The target is a DUF5611 family protein from Methanomicrobiales, or possibly one domain of it: MEEFEVKRGSTKDLASRIPIELSRHFGCEPEPAGGGFAIAYGAIRRLIATPGPEGKTLRVEIETDPSVDDDAVILDTIRKRNAFLEGATGFSSKERVKRSKKKAGA

The starting binder is a nanobody of 119 residues: QVQLVESGGGLVQAGGSLRLSCAASGITFFFNPNGWYRQAPGKERELVAGIGPGRGSTYYADSVKGRFTISRDNAKNTVYLQMNSLKPEDTAVYYCAAREVDVPEYHYWGQGTQVTVSS

Predicted structure:
């Protein structure tokens, strides 16, 4: 399970935004699952996204599909995952890494 | 939280072999580039071998080409470094590293495993 910090100001409506951001970025209808929503797309057999406590984090569980070996499909899946994470959390990958370094190392 | 845990280091005679393993949690190696760095005493950390997302294009430093092989088991979320024909100059602490695919710097690091090659 991966856990991502959510930008201040986006925490209270995270639960309602998860299915919207999943649909927007993956282009498929999310299904309710375990207090959140799930999709399957490309090289992802199942992704489940749930809000953490008080919407301060986004929790993501991913099962990959090892039978997918087309590099174009894999890259497309990665781009959509990263776009979803940015849309839901309010932070780009670069911002998340910078903030992670600040917390770990000050 | 991301954790990278290396194993398989030790003492080996020149010409011998070792296999390093790195098990990850909190990051998915299928989606995120990962690999091995090493640092010898008094030297800077250098990239030894890398493997990309998905099927994973591989990279090797010139000093290890033909002797080292990187591989990944996606079901176990584990990356390996098979080290053959070891030389005393391969002596170093070997670090597992990972990054987000769209961030060019490696930013997740293991604690390292010592590899010592005696002549």
């Amino acid at each position: 399970m991966e856990e991502f910090e959510v930008k201040r100001g986006s925490t209270k409506d995270l639960a309602s935004r998860i299915p919207i951001e999943l649909s927007r970025h993956f282009g498929c209808e999310p299904e309710p699952a375990g207090g959140g929503f799930a999709i399957a797309y490309g090289a992802i057999r199942r992704l489940i996204a749930t809000p953490g406590p008080e919407g301060k984090t986004l929790r993501v569980e991913i099962e990959t599909d090892p039978s997918v070996d087309d590099d174009a499909v894999i890259l497309d899946t990665i781009r959509k995952r990263n776009a979803f994470l940015e849309g839901a959390t309010g932070f780009s990958s670069k911002e998340r890494v910078k903030r992670s370094k600040k917390k770990a190392g000050a | 939280q991301v954790q990278l845990v290396e194993s398989g280091g030790g003492l080996v005679q020149a010409g011998g072999s070792l296999r390093l393993s790195c098990a990850a949690s909190g990051i998915t190696f299928f989606f995120n580039p990962n690999g091995w760095y090493r640092q010898a005493p008094g030297k800077e950390r250098e990239l030894v071998a890398g493997i990309g997302p998905g099927r994973g294009s591989t990279y090797y430093a010139d000093s290890v080409k033909g002797r080292f092989t990187i591989s990944r088991d996606n079901a176990k979320n584990t990356v390996y470094l098979q080290m053959n024909s070891l030389k005393p100059e391969d002596t170093a602490v070997y670090y597992c590293a990972a990054r987000e695919v769209d961030v060019p710097e490696y930013h997740y690091w293991g604690q390292g495993t010592q590899v010592t090659v005696s002549s």

The site spans a target helix carrying I74, I78 and R81, the strand residues I62 and T64, and nearby loops. From the nanobody's CDR1, F30 rests on target A43, T64 and I74, while F31 fills a largely hydrophobic pocket lined by I44, I62, T64, T77, I78 and R81. CDR2 reaches target D69 through R55. In CDR3, E100 forms a salt bridge with target R81, and D102 hydrogen bonds to target N82 and S93.

All structures and outcomes here are computed, and none has been tested experimentally. Numbering is sequential along each chain, and each step modifies, and is compared with, the best design so far.

## Step 1: R55E

R55E gives a predicted loss. The arginine lies against target D69, whereas the glutamate only grazes D69 and I74. A negative charge is probably unwelcome beside the target's acidic D69 and D71.

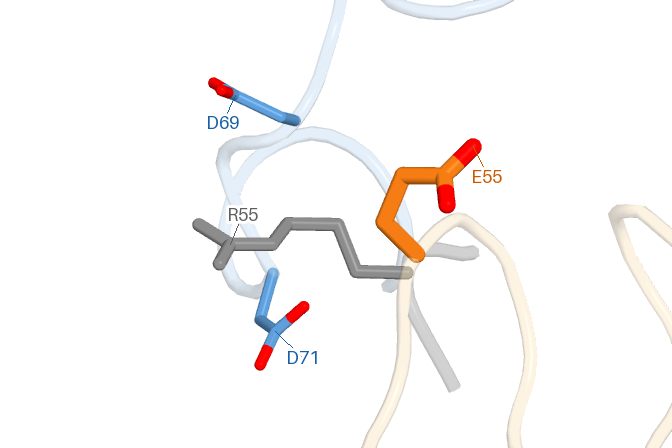
R55E near D69 and D71, with the old side chain in gray, the new one in orange and target residues in blue. Only one of the repeated predictions is pictured each time, with dashes for its possible hydrogen bonds; a bond that most other predictions lack is treated as absent in the text.

## Step 2: F30H and D102H

With F30H and D102H, computed binding falls sharply. The nanobody no longer has a reliable placement, so the new contacts cannot be read. Either disturbing F30's hydrophobic packing or replacing D102's hydrogen bonding group could be responsible.

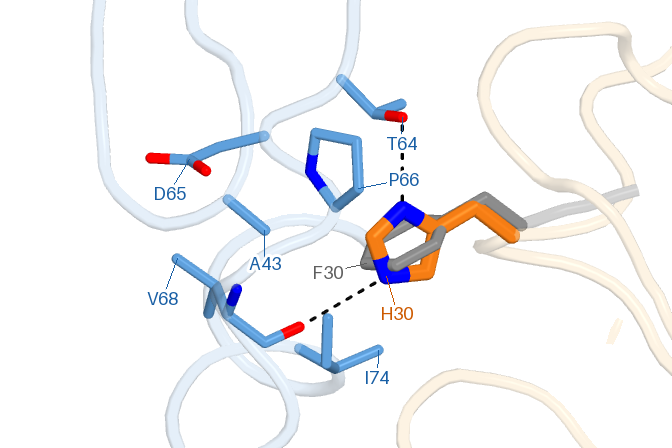
F30H with target A43, T64, P66 and I74.

## Step 3: F31Y and E100D

F31Y and E100D are expected to hurt badly, and again the model cannot settle on a complex. Tyrosine adds a hydroxyl to the pocket-filling ring, and aspartate shortens the side chain that reaches target R81. This step cannot separate their effects.

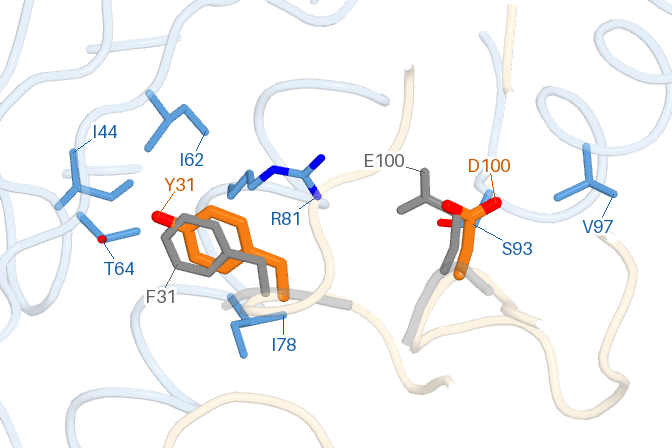
F31Y and E100D with target I44, I62, I78 and R81.

## Step 4: I27H, T28R, F31V and V101F

The modelled interface deteriorates with I27H, T28R, F31V and V101F. Binder R28 gains a salt bridge to target E2 and F101 reaches target L75, but H27 and V31 make no lasting contact, and the nanobody shifts. Emptying the F31 pocket plausibly outweighs the additions.

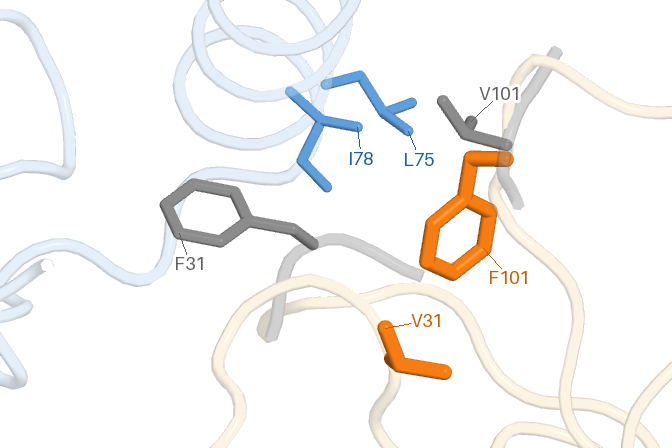
F31V and V101F with target L75 and I78, the old binder laid onto the new pose.

## Step 5: F31Y

F31Y alone brings a large predicted loss, leaving the binding mode uncertain. One added hydroxyl is thus enough to produce a drop like that of step 3. The pocket may lack the room or the hydrogen bond partner it needs.

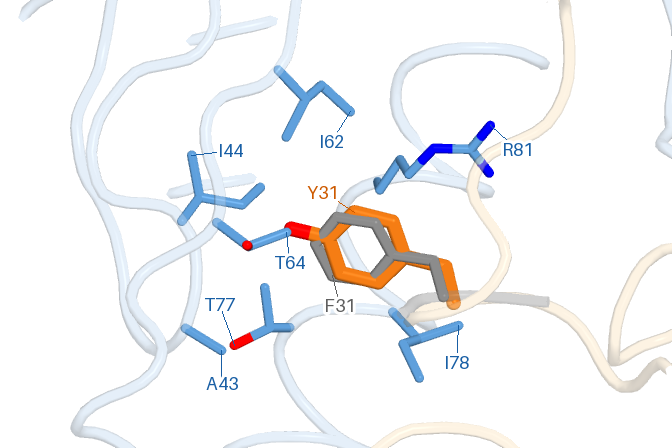
F31Y among target I44, I62, T64, T77, I78 and R81.

## Step 6: D102Y

D102Y is predicted to destabilize the complex. The tyrosine leans on target N82 but loses the aspartate's hydrogen bonds to N82 and S93. This polar patch seems to value hydrogen bonding over bulk.

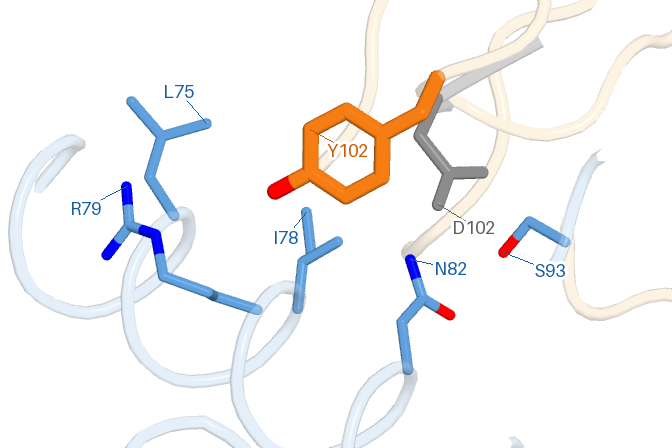
D102Y beside target N82 and S93.

## Step 7: V101F

Computed binding goes up with V101F, making this the best design so far. Valine touches target I78, while phenylalanine spans both I78 and L75, probably burying more of the helix's hydrophobic face. The same mutation appeared in step 4, where its companions apparently masked the benefit.

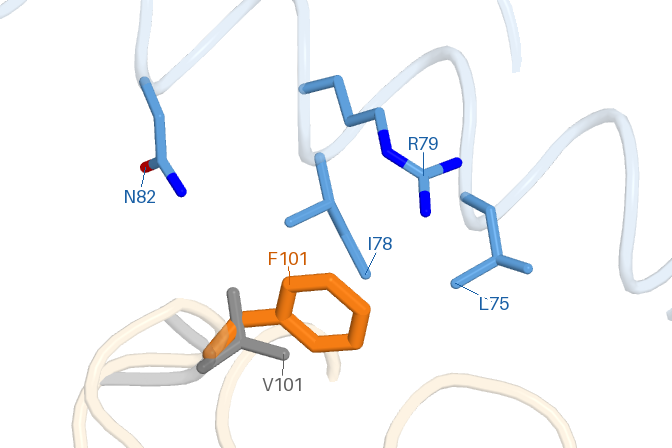
V101F against target L75 and I78.

## Step 8: G26W, F31S, F101M and Y108I

Together, G26W, F31S, F101M and Y108I give a predicted loss. Binder S31 keeps only target I78 and R81 from the pocket, and M101 loses target L75. Positions 26 and 108 are peripheral before and after. A new salt bridge from binder E105 to target K101 apparently cannot make up for the missing aromatic packing.

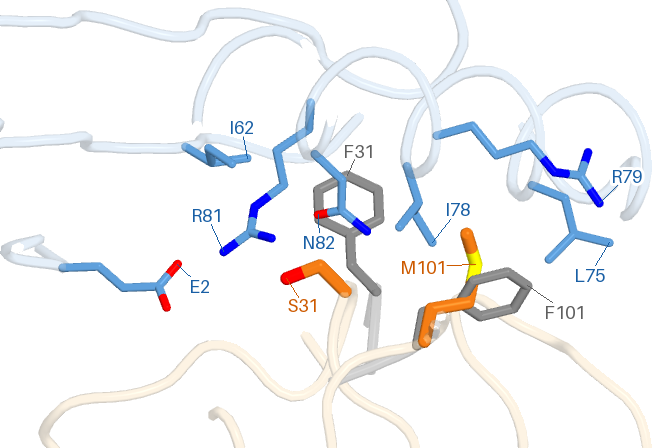
F31S and F101M with target I62, L75, I78 and R81.

## Step 9: T28I and R55S

The modelled interface improves with T28I and R55S, and both are carried forward. Binder position 28 trades a hydrogen bond to target E2 for packing against E2 and I62. At position 55, arginine's contact with target D69 and salt bridge to D71 give way to side-chain and backbone hydrogen bonds with D71. Either change could drive the gain, but a positive charge at 55 is evidently not essential.

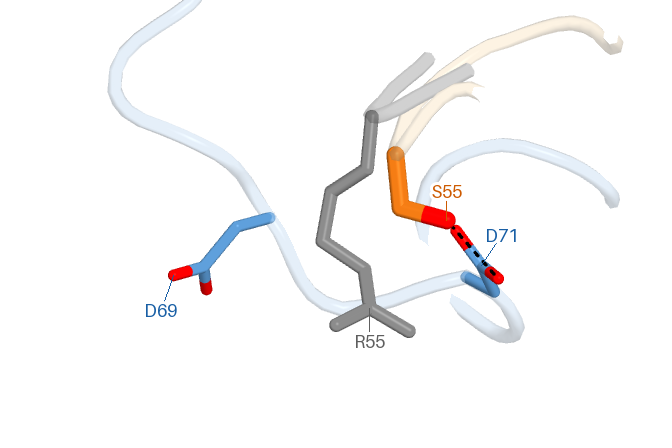
R55S beside target D69 and D71.

## Step 10: G26P

G26P leaves computed binding essentially unchanged and is not kept. Proline sits against target M1 and E2, which glycine only brushes, but extra contact at the end of the target chain seems to count for little.

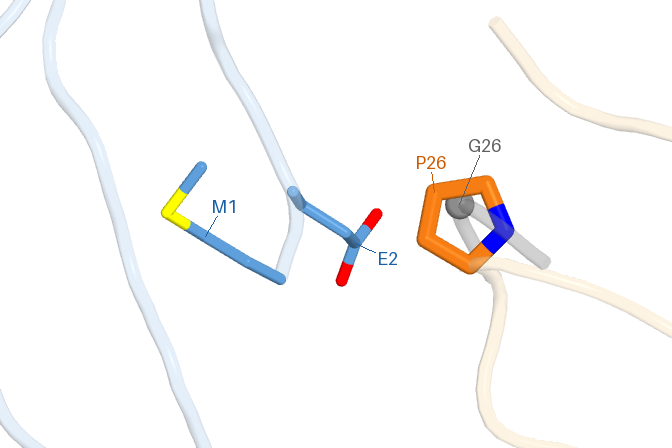
G26P next to target M1 and E2.

## Step 11: G26S

G26S is expected to hurt. Serine skims target M1 and E2 just as glycine does, so the contacts offer no explanation.

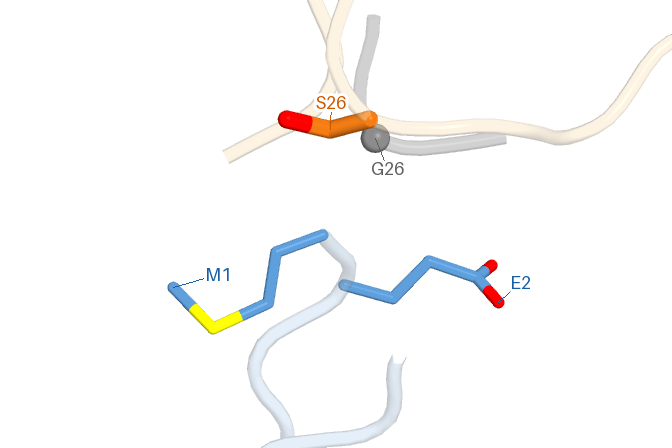
G26S next to target M1 and E2.

## Step 12: F101Y and H107R

Computed binding goes down with F101Y and H107R. Binder Y101 still covers target L75 and I78, and R107 still meets target V97. A hydroxyl or a charge beside these hydrophobic residues may be costly, but the contacts do not single out a cause.

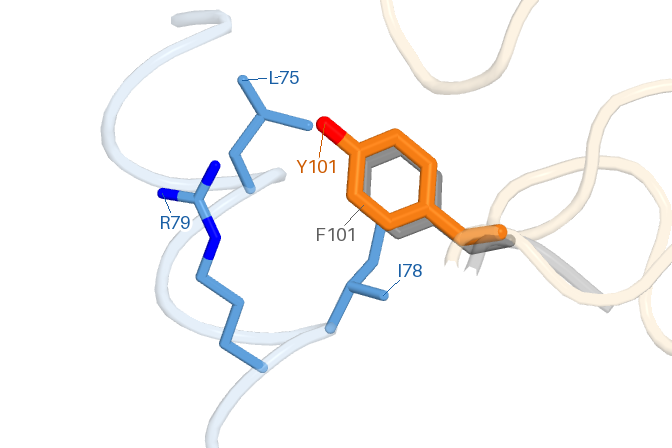
F101Y against target L75 and I78.

## Step 13: N34M

N34M is predicted to stabilize the complex and joins the best design so far. Neither side chain makes sustained contact with the target. Elsewhere, binder H107 gains a backbone hydrogen bond to target K101, while F31 loses target T77 and S55 loses its backbone bond to D71. The benefit may be indirect, perhaps through support of the binding loops.

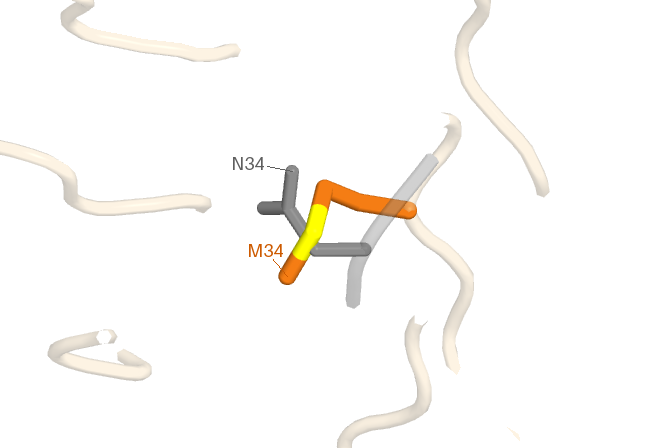
N34M, with no target residue close enough to be drawn.

## Step 14: F30L, P33V, G52S and G56R

F30L, P33V, G52S and G56R produce a predicted gain, and all are kept. Binder L30 retains target T64 and I74 but releases P66, and position 33 stays out of contact.

CDR2 changes most, as neither glycine had a stable contact. Now S52 and the backbone of G54 hydrogen bond to target D71. R56 forms a salt bridge with target D69, bonds to its backbone and rests on D70. Binder P53 also moves from target I78 to I74, and D102 loses target S93. Matching the acidic patch is an attractive explanation, though no mutation is tested alone.

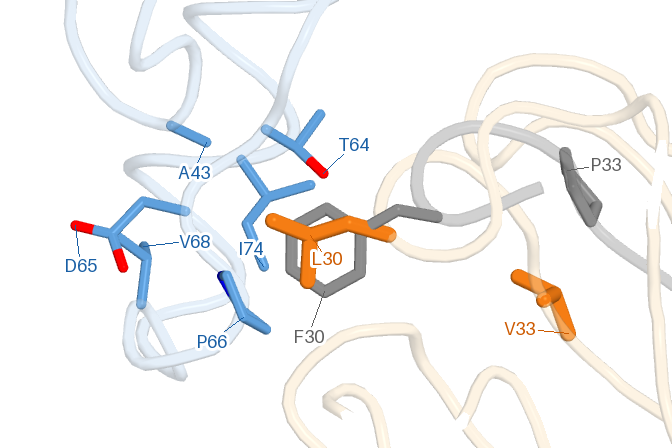
F30L and P33V with target T64, P66 and I74.

## Step 15: L30F and F31V

The modelled interface deteriorates severely with L30F and F31V. Binder V31 holds only target I78 and R81, and the nanobody shifts, with F30 moving onto T77 and I78. The hydrogen bonds from S52 and G54 to target D71 disappear. As in step 4, valine looks too small to anchor the pocket.

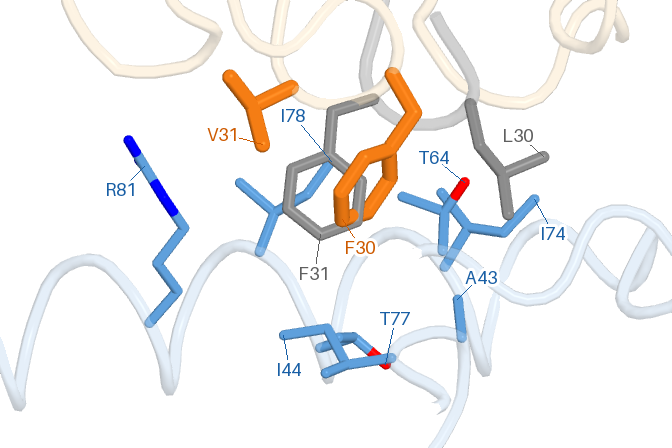
L30F and F31V with target T64, T77, I78 and R81.

## Step 16: F31Y and R56H

F31Y with R56H gives a large predicted loss. This time tyrosine occupies the pocket, touching much the same residues as phenylalanine. Binder H56 abandons target D69 and D70 for D71, which loses its bonds to S52 and G54. Step 5 makes the tyrosine a suspect, though the missing salt bridge may contribute.

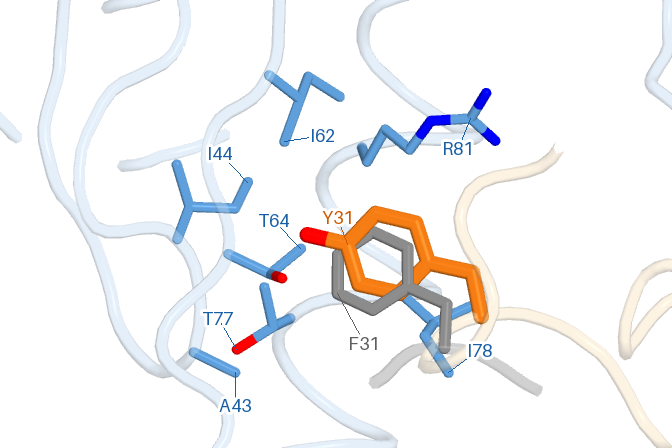
F31Y among target I44, I62, T64, I78 and R81.

## Step 17: L30F and R56G

L30F and R56G are predicted to destabilize the complex. Binder F30 adds contacts with target D65 and P66, but glycine gives up arginine's hold on D69 and D70, and S55 replaces S52 in bonding to target D71. Since the ring gains contacts, losing the arginine is the likelier cause, though this pairing cannot prove it.

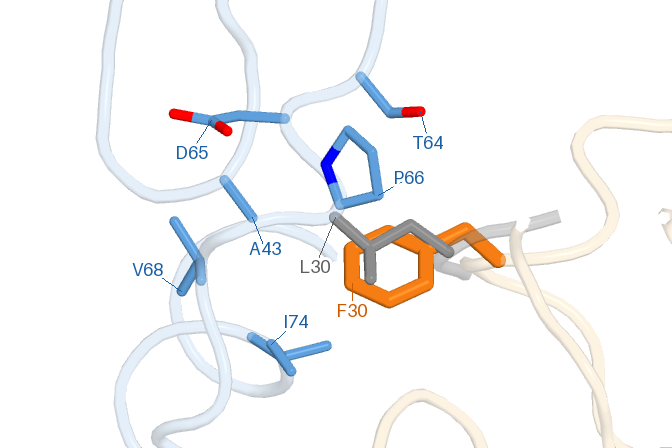
L30F with target T64, D65, P66 and I74.

## The best design and what the target wants

The best design overall comes from step 14 and carries T28I, F30L, P33V, N34M, G52S, R55S, G56R and V101F. Its computed binding is far better than the start's, and its interface is predicted with confidence.

Its sequence is: QVQLVESGGGLVQAGGSLRLSCAASGIIFLFNVMGWYRQAPGKERELVAGISPGSRSTYYADSVKGRFTISRDNAKNTVYLQMNSLKPEDTAVYYCAAREFDVPEYHYWGQGTQVTVSS

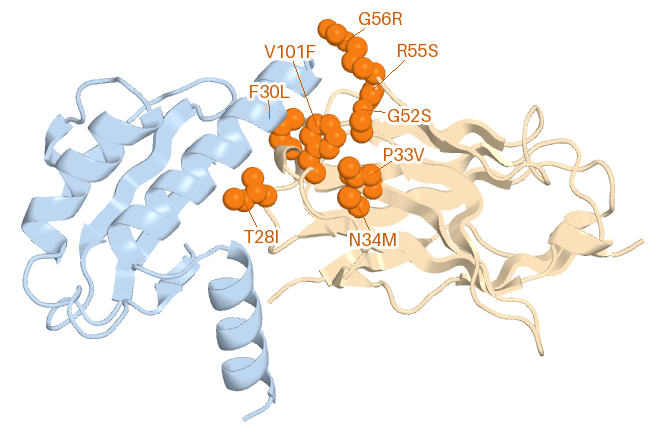
The final complex, with the target in pale blue, the binder in pale orange and side chains that differ from the start as orange spheres.

The predictions favor a hydrophobic center with polar contacts on either side. Binder F31 is the anchor, in the pocket formed by target I44, T64, T77, I78 and R81, and every design that replaces it fares worse. Phenylalanine is also favored at binder position 101, covering target L75 and I78. Hydrophobic I28 and L30 extend the packing to target I62, T64 and I74, although their individual contributions are untested.

On one side, the target's acidic D69 and D71 appear to suit hydrogen bond donors and a well-placed positive charge, supplied by binder S52, the G54 backbone and R56. On the other, the best design keeps binder E100 paired with target R81 and D102 with target N82. Away from the interface, methionine is favored over asparagine at binder position 34.

The predictions argue against tyrosine or small side chains at binder position 31, glutamate at 55, tyrosine at 102 and serine at 26, and, less certainly, against giving up R56.